# Designing a minibinder for an Hpt domain-containing protein

The target is an Hpt domain-containing protein from Tepidicaulis.

Target sequence: MSEDNADEILARAHAAVAALKEGYRAQLVQDIETLRACLHALEGEQTDAEAPLQELFVTSHNVKGQAGTFGYDLITSISELLCEFLRAKPALSDDVVLIVRAHVDALSLLVDHDVEGNGGELGTEVVEKLKRLQEAA

Starting minibinder: MRRRRRRMSRRELREEAIELILEIAESIIRRLRRIIQELQARGASPRAIRRFQRLYHRLVRKIVKILEEIVEEQA

Computed backbone of the complex, before any changes:
């Protein structure tokens, strides 16, 4: 196998990984749109929050499971916090809605600007603040 | 029950949520400014620089919308 052939194979592998990551980012954007739609349903006048809360949980769980694969560690951490908060099935209140909104808004900003990794000092501060917000419920 | 140890008022909760959003936004703004400065220093095309300037303006509009929604929900 010639050196040129090995270089070509490596270049094709890199292109394939880049394409998978781009497709995953499109899925993240769609998942964030789903989270926002569920949040708006919670914020509207309604008598049954069960469906939007369940979809928030399922979608945040999906974001958590996939984001870590592509190096979006901060997005993963925030999604995990949201997923765990919803798993506890908190009673619906304005405080709960505000807490969920804070998580969804944070995720939306990070995804829209393709923030990868754990965010360093910012990431630590964000995770700590979200944990503190959850304690209000 | 953990709520008794660390309970925040509704007003404090709202303030913390706003502060969180502003901290994230500031970090992203600093990243965008550094990218624009590096592109300018390297003599990048005006088209490439304008692309990042548009991302900056979109971020600002999104922050305003997020903050307005938090304030409107208070009313």
């Amino acid at each position: 196998m010639s050196e040129d052939n090995a270089d070509e194979i490596l270049a094709r592998a890199h292109a394939a990984v880049a394409a998978l990551k781009e497709g995953y980012r499109a899925q993240l954007v769609q998942d964030i749109e789903t989270l926002r739609a569920c949040l708006h349903a919670l914020e509207g006048e309604q008598t049954d929050a069960e469906a939007p809360l369940q979809e928030l949980f399922v979608t945040s769980h999906n974001v958590k499971g996939q984001a870590g694969t592509f190096g979006y560690d901060l997005i993963t951490s925030i999604s995990e916090l949201l997923c765990e908060f919803l798993r506890a099935k908190p009673a619906l209140s304005d405080d709960v809605v505000l807490i969920v909104r804070a998580h969804v808004d944070a995720l939306s900003l990070l995804v829209d600007h393709d923030v990868e990794g754990n965010g360093g000092e910012l990431g630590t501060e964000v995770v700590e603040k979200l944990k503190r917000l959850q304690e209000a419920a | 029950m953990r709520r008794r140890r660390r309970r925040m008022s509704r007003r404090e909760l709202r303030e913390e949520a706003i502060e969180l959003i502003l901290e994230i936004a500031e970090s992203i703004i600093r990243r965008l400014r550094r990218i624009i400065q590096e592109l300018q220093a390297r003599g990048a095309s005006p088209r490439a620089i304008r692309r990042f300037q548009r991302l900056y303006h979109r971020l600002v509009r999104k922050i305003v919308k997020i903050l307005e929604e938090i304030v409107e929900e208070q009313a």

Nothing here has been measured: all structures and all effects on binding are a model's predictions.

## Along the binder's first helix

The first design makes the changes M8L+E23L, and the predicted effect is positive. The starting binder has no reliable placement on the target, whereas this one does. Its Leu8, in the N-terminal loop, rests against target Arg132 and Ala136, while Leu23, in the first helix, meets target Leu122, Glu125, Val126 and Lys129. Leucine plausibly suits this partly hydrophobic patch better than a glutamate facing Glu125, though either change could be responsible. This design becomes the current lead.

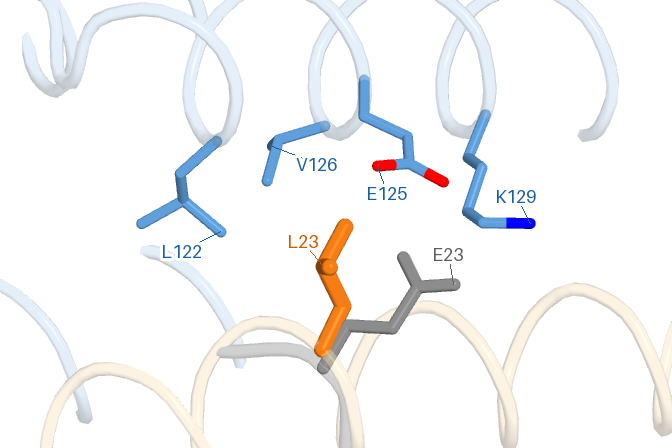
E23L beside target Leu122, Glu125, Val126 and Lys129, with the old side chain gray, the new one orange and target residues blue. Here and below, any dashes link polar atoms that lie close in one sampled model; some don't hold up in repeat predictions, and the text doesn't count them.

L13V+I28P is predicted to weaken binding severely, leaving no dependable pose. In the current lead, binder Leu13 lies among target Asp95, Leu98, Ile99, Leu133 and Ala136, and binder Ile28 touches target Leu109 and His113. Valine may be too short for the first site, and proline, lacking a backbone NH, probably disrupts the helix at the second.

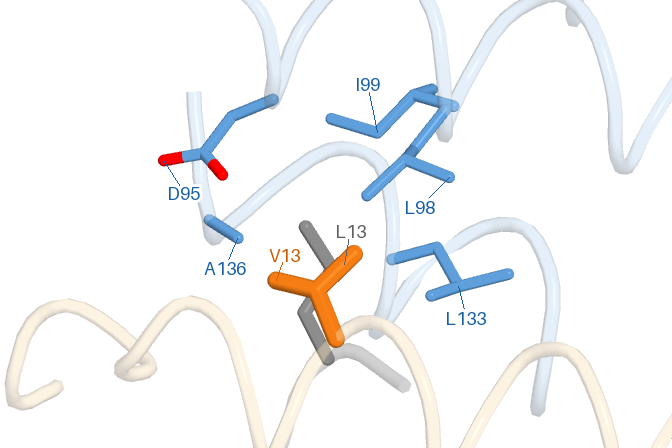
L13V with target Asp95, Leu98, Ile99, Leu133 and Ala136.

For R7K+L20A+K62L, the predicted effect is strongly negative, and the binder cannot be placed with confidence. Its Arg7 only grazes the target, but its Leu20 nestles against target Ala102, Val126, Lys129 and Leu130, a space alanine would likely leave unfilled. Binder Lys62, on the second helix, touches target Leu109, hydrogen-bonds to Ser108 and forms a salt bridge with Asp112, despite the like charge of nearby Arg36. Leucine can make neither polar bond.

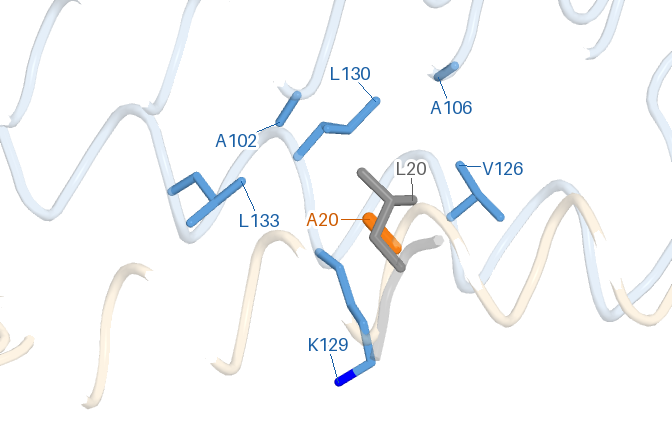
L20A with target Ala102, Ala106, Val126, Lys129, Leu130 and Leu133.

E16K+R31G is predicted to impair binding greatly, with no trustworthy pose. The current lead's Glu16 forms salt bridges with target Lys129 and Arg132 and leans on Leu133, so lysine here would probably be repelled. Binder Arg31 merely brushes target Val115, but flexible glycine could destabilize the first helix.

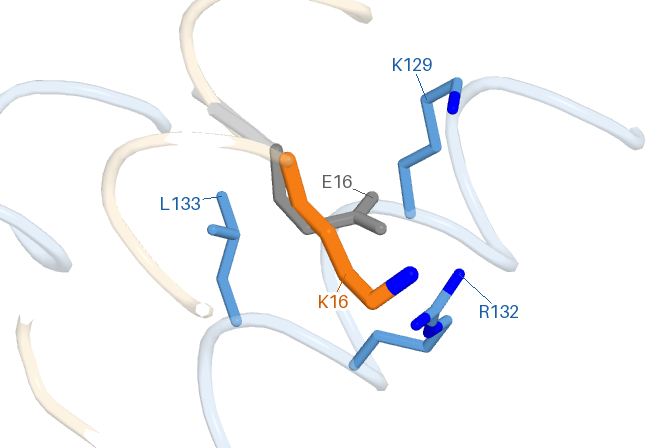
E16K laid onto the earlier design's pose, near target Lys129, Arg132 and Leu133.

## The second helix and target Ser108 to His113

With E16D+L59I+K62F, the predicted effect is sharply negative, and no convincing complex forms. Aspartate keeps the charge of binder Glu16 but is shorter and less suited to a helix. Isoleucine reshapes binder Leu59, which lies against target His113, and phenylalanine cannot reproduce the bonds from binder Lys62 to target Ser108 and Asp112. Any of these could contribute.

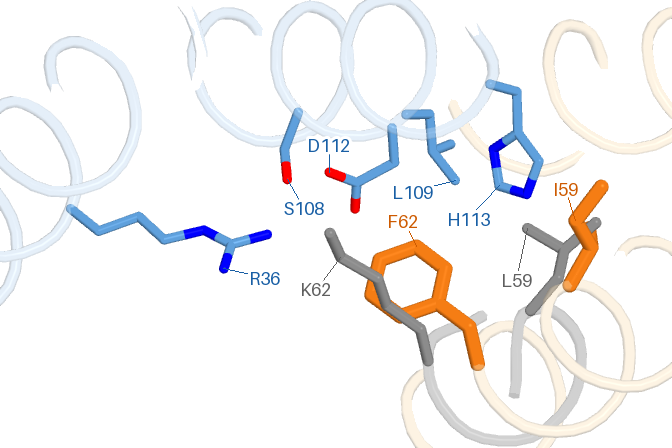
K62F and L59I with target Arg36, Ser108, Leu109, Asp112 and His113.

R14D+L55I+K62Y is predicted to weaken binding. Binder positions 14 and 55 only skim target Leu98 and His113, respectively, both before and after. Binder Tyr62 still touches target Leu109 but loses the bonds to Ser108 and Asp112, a plausible cause. Elsewhere, binder Leu13, Ile24 and Ile66 lose contact with target Ile99, Leu110 and Leu109, respectively, and binder Glu73 comes near the like-charged target Glu43.

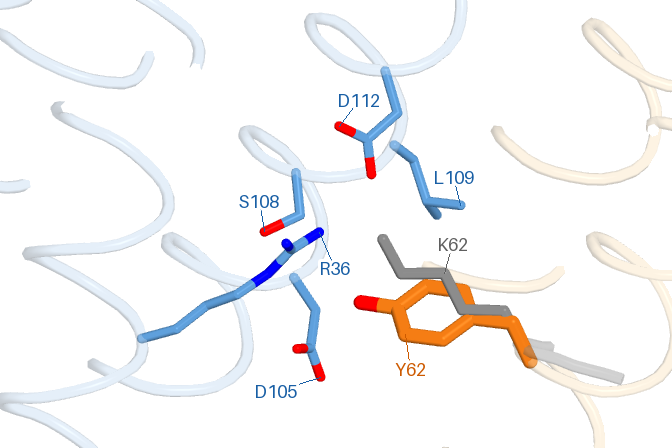
K62Y with target Arg36, Asp105, Ser108, Leu109 and Asp112.

## The first helix and the N-terminal loop

R10H+L13M+I28L is predicted to strengthen binding substantially. Binder Arg10 had a salt bridge with target Asp95; His10 hydrogen-bonds to that residue instead and also rests on Asp94 and Leu98. Binder Met13 and Leu28 keep their predecessors' partners, and may simply fit them better. Farther off, binder Glu73 gains a salt bridge with target Arg101, while binder Ile24 loses contact with target Leu110. The credit cannot be divided, and all three changes pass into the current lead.

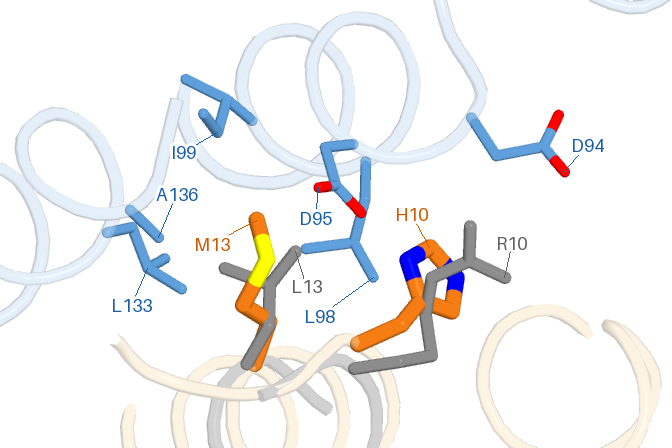
L13M and R10H with target Asp94, Asp95, Leu98, Ile99, Leu133 and Ala136.

The predicted effect of E16V+V60T is positive. Binder Val16 gives up the glutamate's salt bridge with target Lys129 but still lies against Lys129 and Leu133. Nonpolar contact, including with the lysine's hydrocarbon stem, may matter more here than a charge pair. Position 60, on the binder's second helix, has no lasting target contact either way, although an indirect contribution is possible. Both changes join the current lead.

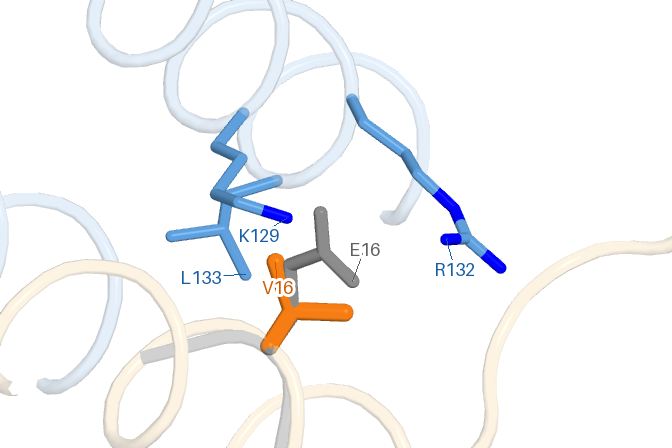
E16V with target Lys129, Arg132 and Leu133.

R2T+R4P+R6G leaves predicted binding essentially unchanged. None of these binder loop positions holds on to the target before or after. Binder Arg7 loses its hydrogen bond to the backbone of target Ala136, apparently at little cost. The current lead stays as it is.

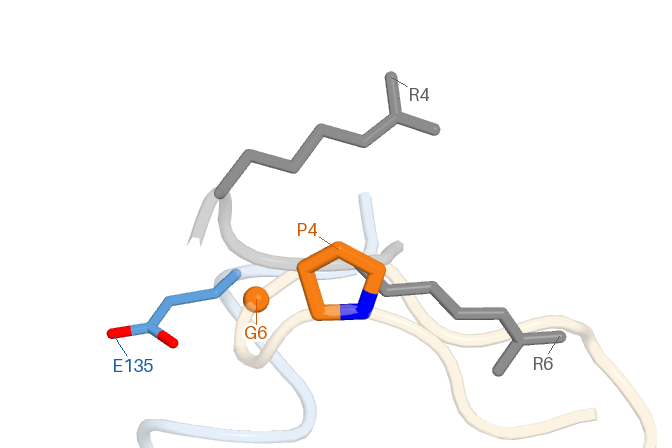
R6G and R4P near target Glu135, with the old binder laid onto the new pose.

## The middle of the interface

R5A+L23V+L55W is predicted to impair binding. Binder Leu23 reaches target Leu122, Glu125 and Lys129, whereas the shorter valine reaches only Glu125. Binder Trp55 just grazes target Asp112 and His113, where leucine sat against His113. This looser packing may explain the result, since position 5 has no stable contact. Binder Arg7 again loses its hydrogen bond, while binder Glu19 gains packing against target Lys129.

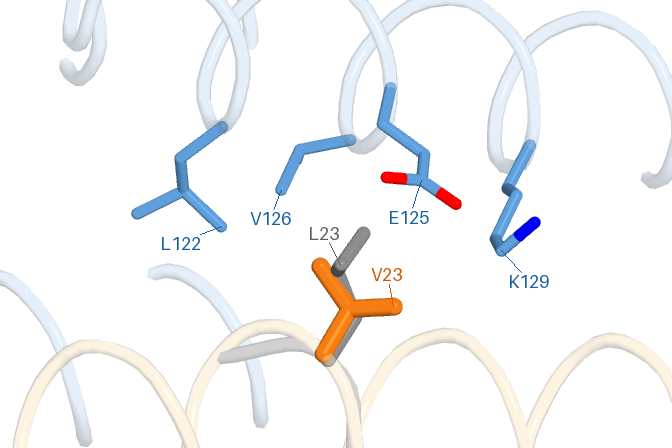
L23V with target Leu122, Glu125, Val126 and Lys129.

For E19L+L23F+K62F, the predicted effect is heavily negative, and the model finds no reliable pose. Leucine cannot keep the salt bridge from binder Glu19 to target Lys129, and phenylalanine may be too bulky where binder Leu23 meets target Leu122. The polar bonds of binder Lys62 are also removed, so no single cause can be assigned.

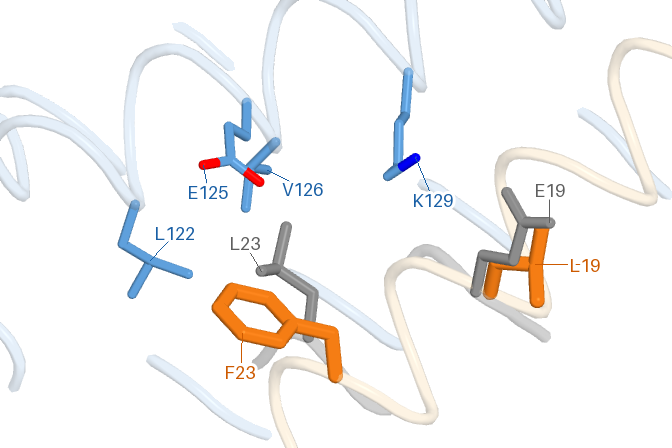
L23F and E19L laid onto the earlier design's pose, near target Leu122, Glu125, Val126 and Lys129.

R7I+I24Y+K62H is predicted to weaken binding drastically, leaving the placement uncertain. Binder Ile24 fits against target Ala106, Leu109 and Val126, a nonpolar site that a large tyrosine could crowd. Histidine is shorter than binder Lys62 and mostly neutral, so it is probably a poor partner for target Asp112. Binder Arg7 is replaced too, but losing its hydrogen bond was tolerated earlier.

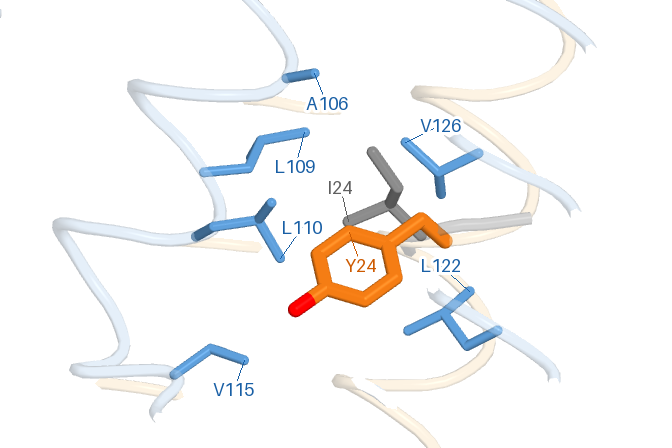
I24Y laid onto the earlier design's pose, among target Ala106, Leu109, Leu110, Val115, Leu122 and Val126.

R31W+K62S has a large negative predicted effect. Binder Ser62 scarcely reaches target Leu109 and makes neither bond to Ser108 or Asp112, suggesting that polarity without length and charge is not enough. Binder Trp31 loses the arginine's light touch on target His113 and Val115, and binder Leu55 comes away from His113.

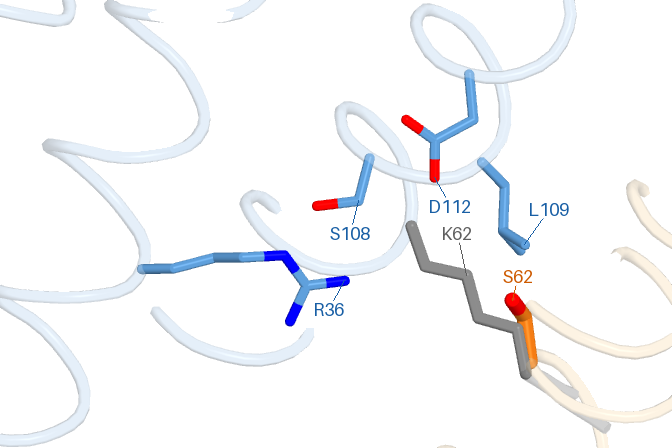
K62S with target Arg36, Ser108, Leu109 and Asp112.

## The rim and its neighbors

R5G+Q37R makes no appreciable difference to predicted binding. Neither binder position 5, in the loop, nor position 37, in the first helix, has a persistent target contact with either side chain, which likely explains the tolerance. Neither change is kept.

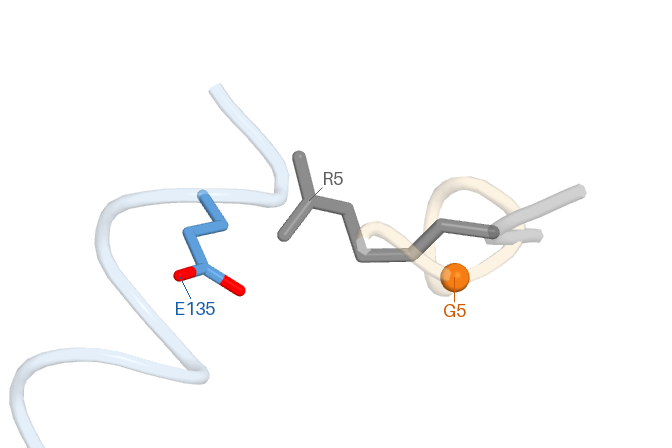
R5G near target Glu135.

L8I+L28R is predicted to impair binding severely, and no dependable complex emerges. Isoleucine is a modest change for binder Leu8, which rests on target Arg132. Arginine, however, brings a charge to where binder Leu28 meets target Leu109 and His113. That mismatch seems the likelier cause, though it is not tested alone.

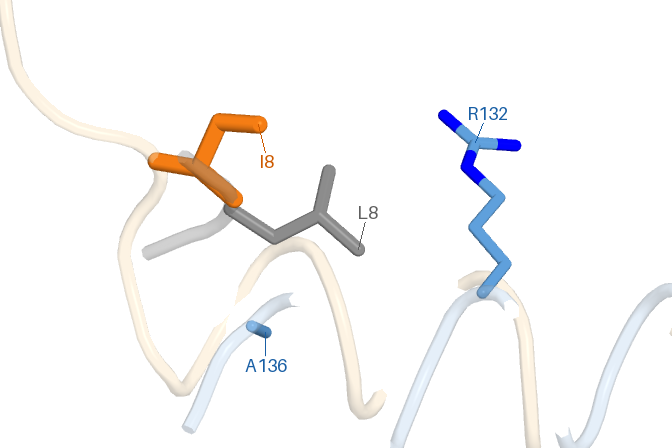
L8I laid onto the earlier design's pose, near target Arg132 and Ala136.

With L55K+I63E, the predicted effect is neutral. Binder Lys55 only brushes target Asp112 and His113, and binder Glu63 loses isoleucine's faint contact with target Leu109. Meanwhile, binder Ile24 regains target Leu110, and binder Glu69 replaces Glu73 as the salt-bridge partner of target Arg101. These peripheral positions appear to accept charge, but the current lead is retained.

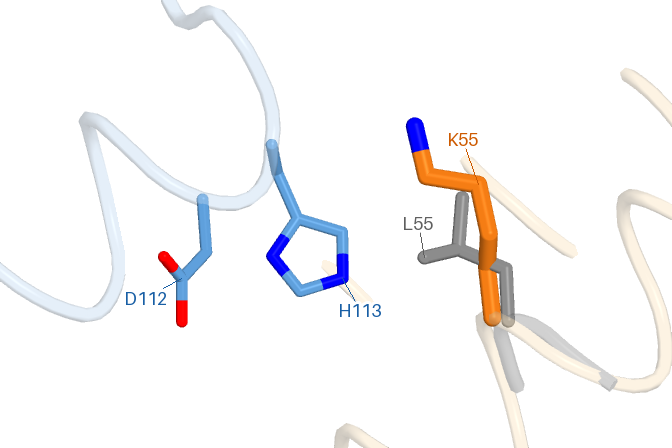
L55K with target Asp112 and His113.

R31N+L55F is predicted to weaken binding greatly. Binder Phe55 lies against target His113 just as leucine did, and binder Asn31 gives up only slight contacts with target His113 and Val115. The contacts do not explain so large a drop. Asparagine's poor helix-forming tendency is one possibility, although helix-compatible tryptophan at this position also appeared in a much poorer design.

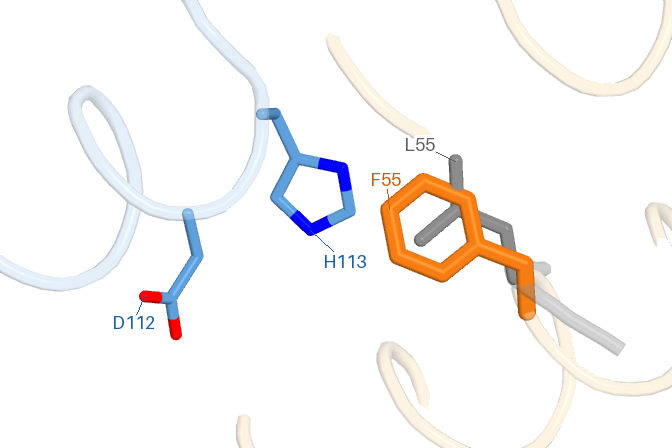
L55F with target Asp112 and His113.

Predicted binding stays about level with R5G+S27A. Binder Ala27 touches target Leu122 as serine did, so the hydroxyl seems dispensable, and position 5 remains uninvolved. Binder Arg4 gains a salt bridge with target Glu135 and binder Leu23 picks up target Val126, without evident benefit. The current lead stands.

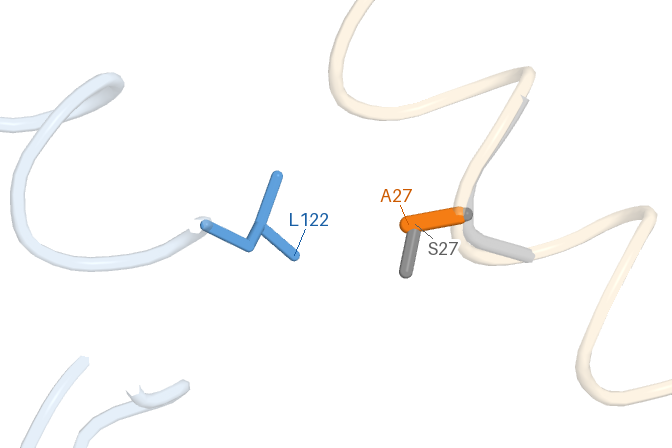
S27A with target Leu122.

The predicted effect of E19R+I24V is strongly negative, with no credible pose. Arginine at binder position 19 would face target Lys129 with a like charge, where glutamate made a salt bridge. Valine trims a carbon from binder Ile24 and may leave a gap against target Ala106, Leu109 and Val126. Either or both could be responsible.

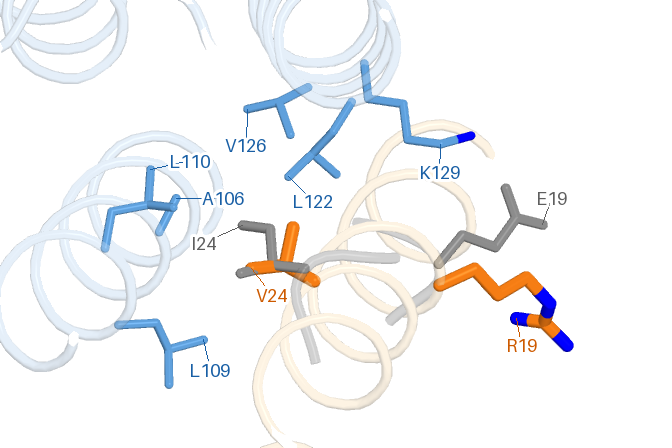
I24V and E19R laid onto the earlier design's pose, near target Ala106, Leu109, Leu110, Leu122, Val126 and Lys129.

## The whole interface

The best design overall carries M8L+R10H+L13M+E16V+E23L+I28L+V60T. It has a confidently modelled interface and is predicted to bind far better than the starting binder.

Final sequence: MRRRRRRLSHREMREVAIELILLIAESLIRRLRRIIQELQARGASPRAIRRFQRLYHRLTRKIVKILEEIVEEQA

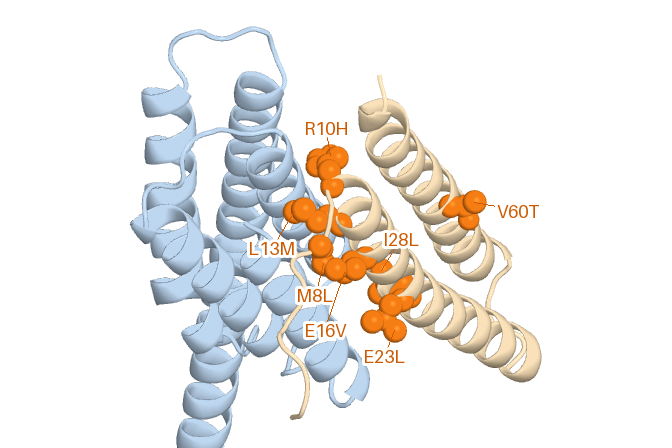
The whole final complex, with the target pale blue, the binder pale orange and side chains that differ from the start as orange spheres.

Because changes always came in groups, the preferences at single positions are inferences. The predictions favor a nonpolar stripe along the binder's first helix. Met13 sits by target Leu98, Ile99 and Leu133; Val16 by target Lys129 and Leu133; and Leu20 by target Ala102, Val126 and Leu130. The stripe continues with Leu23 on target Leu122, Ile24 on target Ala106, Leu109 and Val126, and Leu28 on target Leu109 and His113. Binder Leu59 and Ile66 add packing from the second helix, and a small residue suffices at position 27.

Around this stripe, the predictions favor binder His10 beside target Asp95, Glu19 opposite target Lys129, and an acidic residue within reach of target Arg101. They also favor the long, positive Lys62 at target Ser108 and Asp112, since every design that replaces it fares worse. The same holds for binder Arg31, despite its slight contacts. Binder positions 2, 4, 5, 6 and 37 appear tolerant, as does 63.

The predictions argue against shortening the binder's side chains at 13, 20, 23 and 24, placing aromatic rings at 23, 24 or 55, putting proline or arginine at 28, and presenting a positive charge to target Lys129 from position 16 or 19.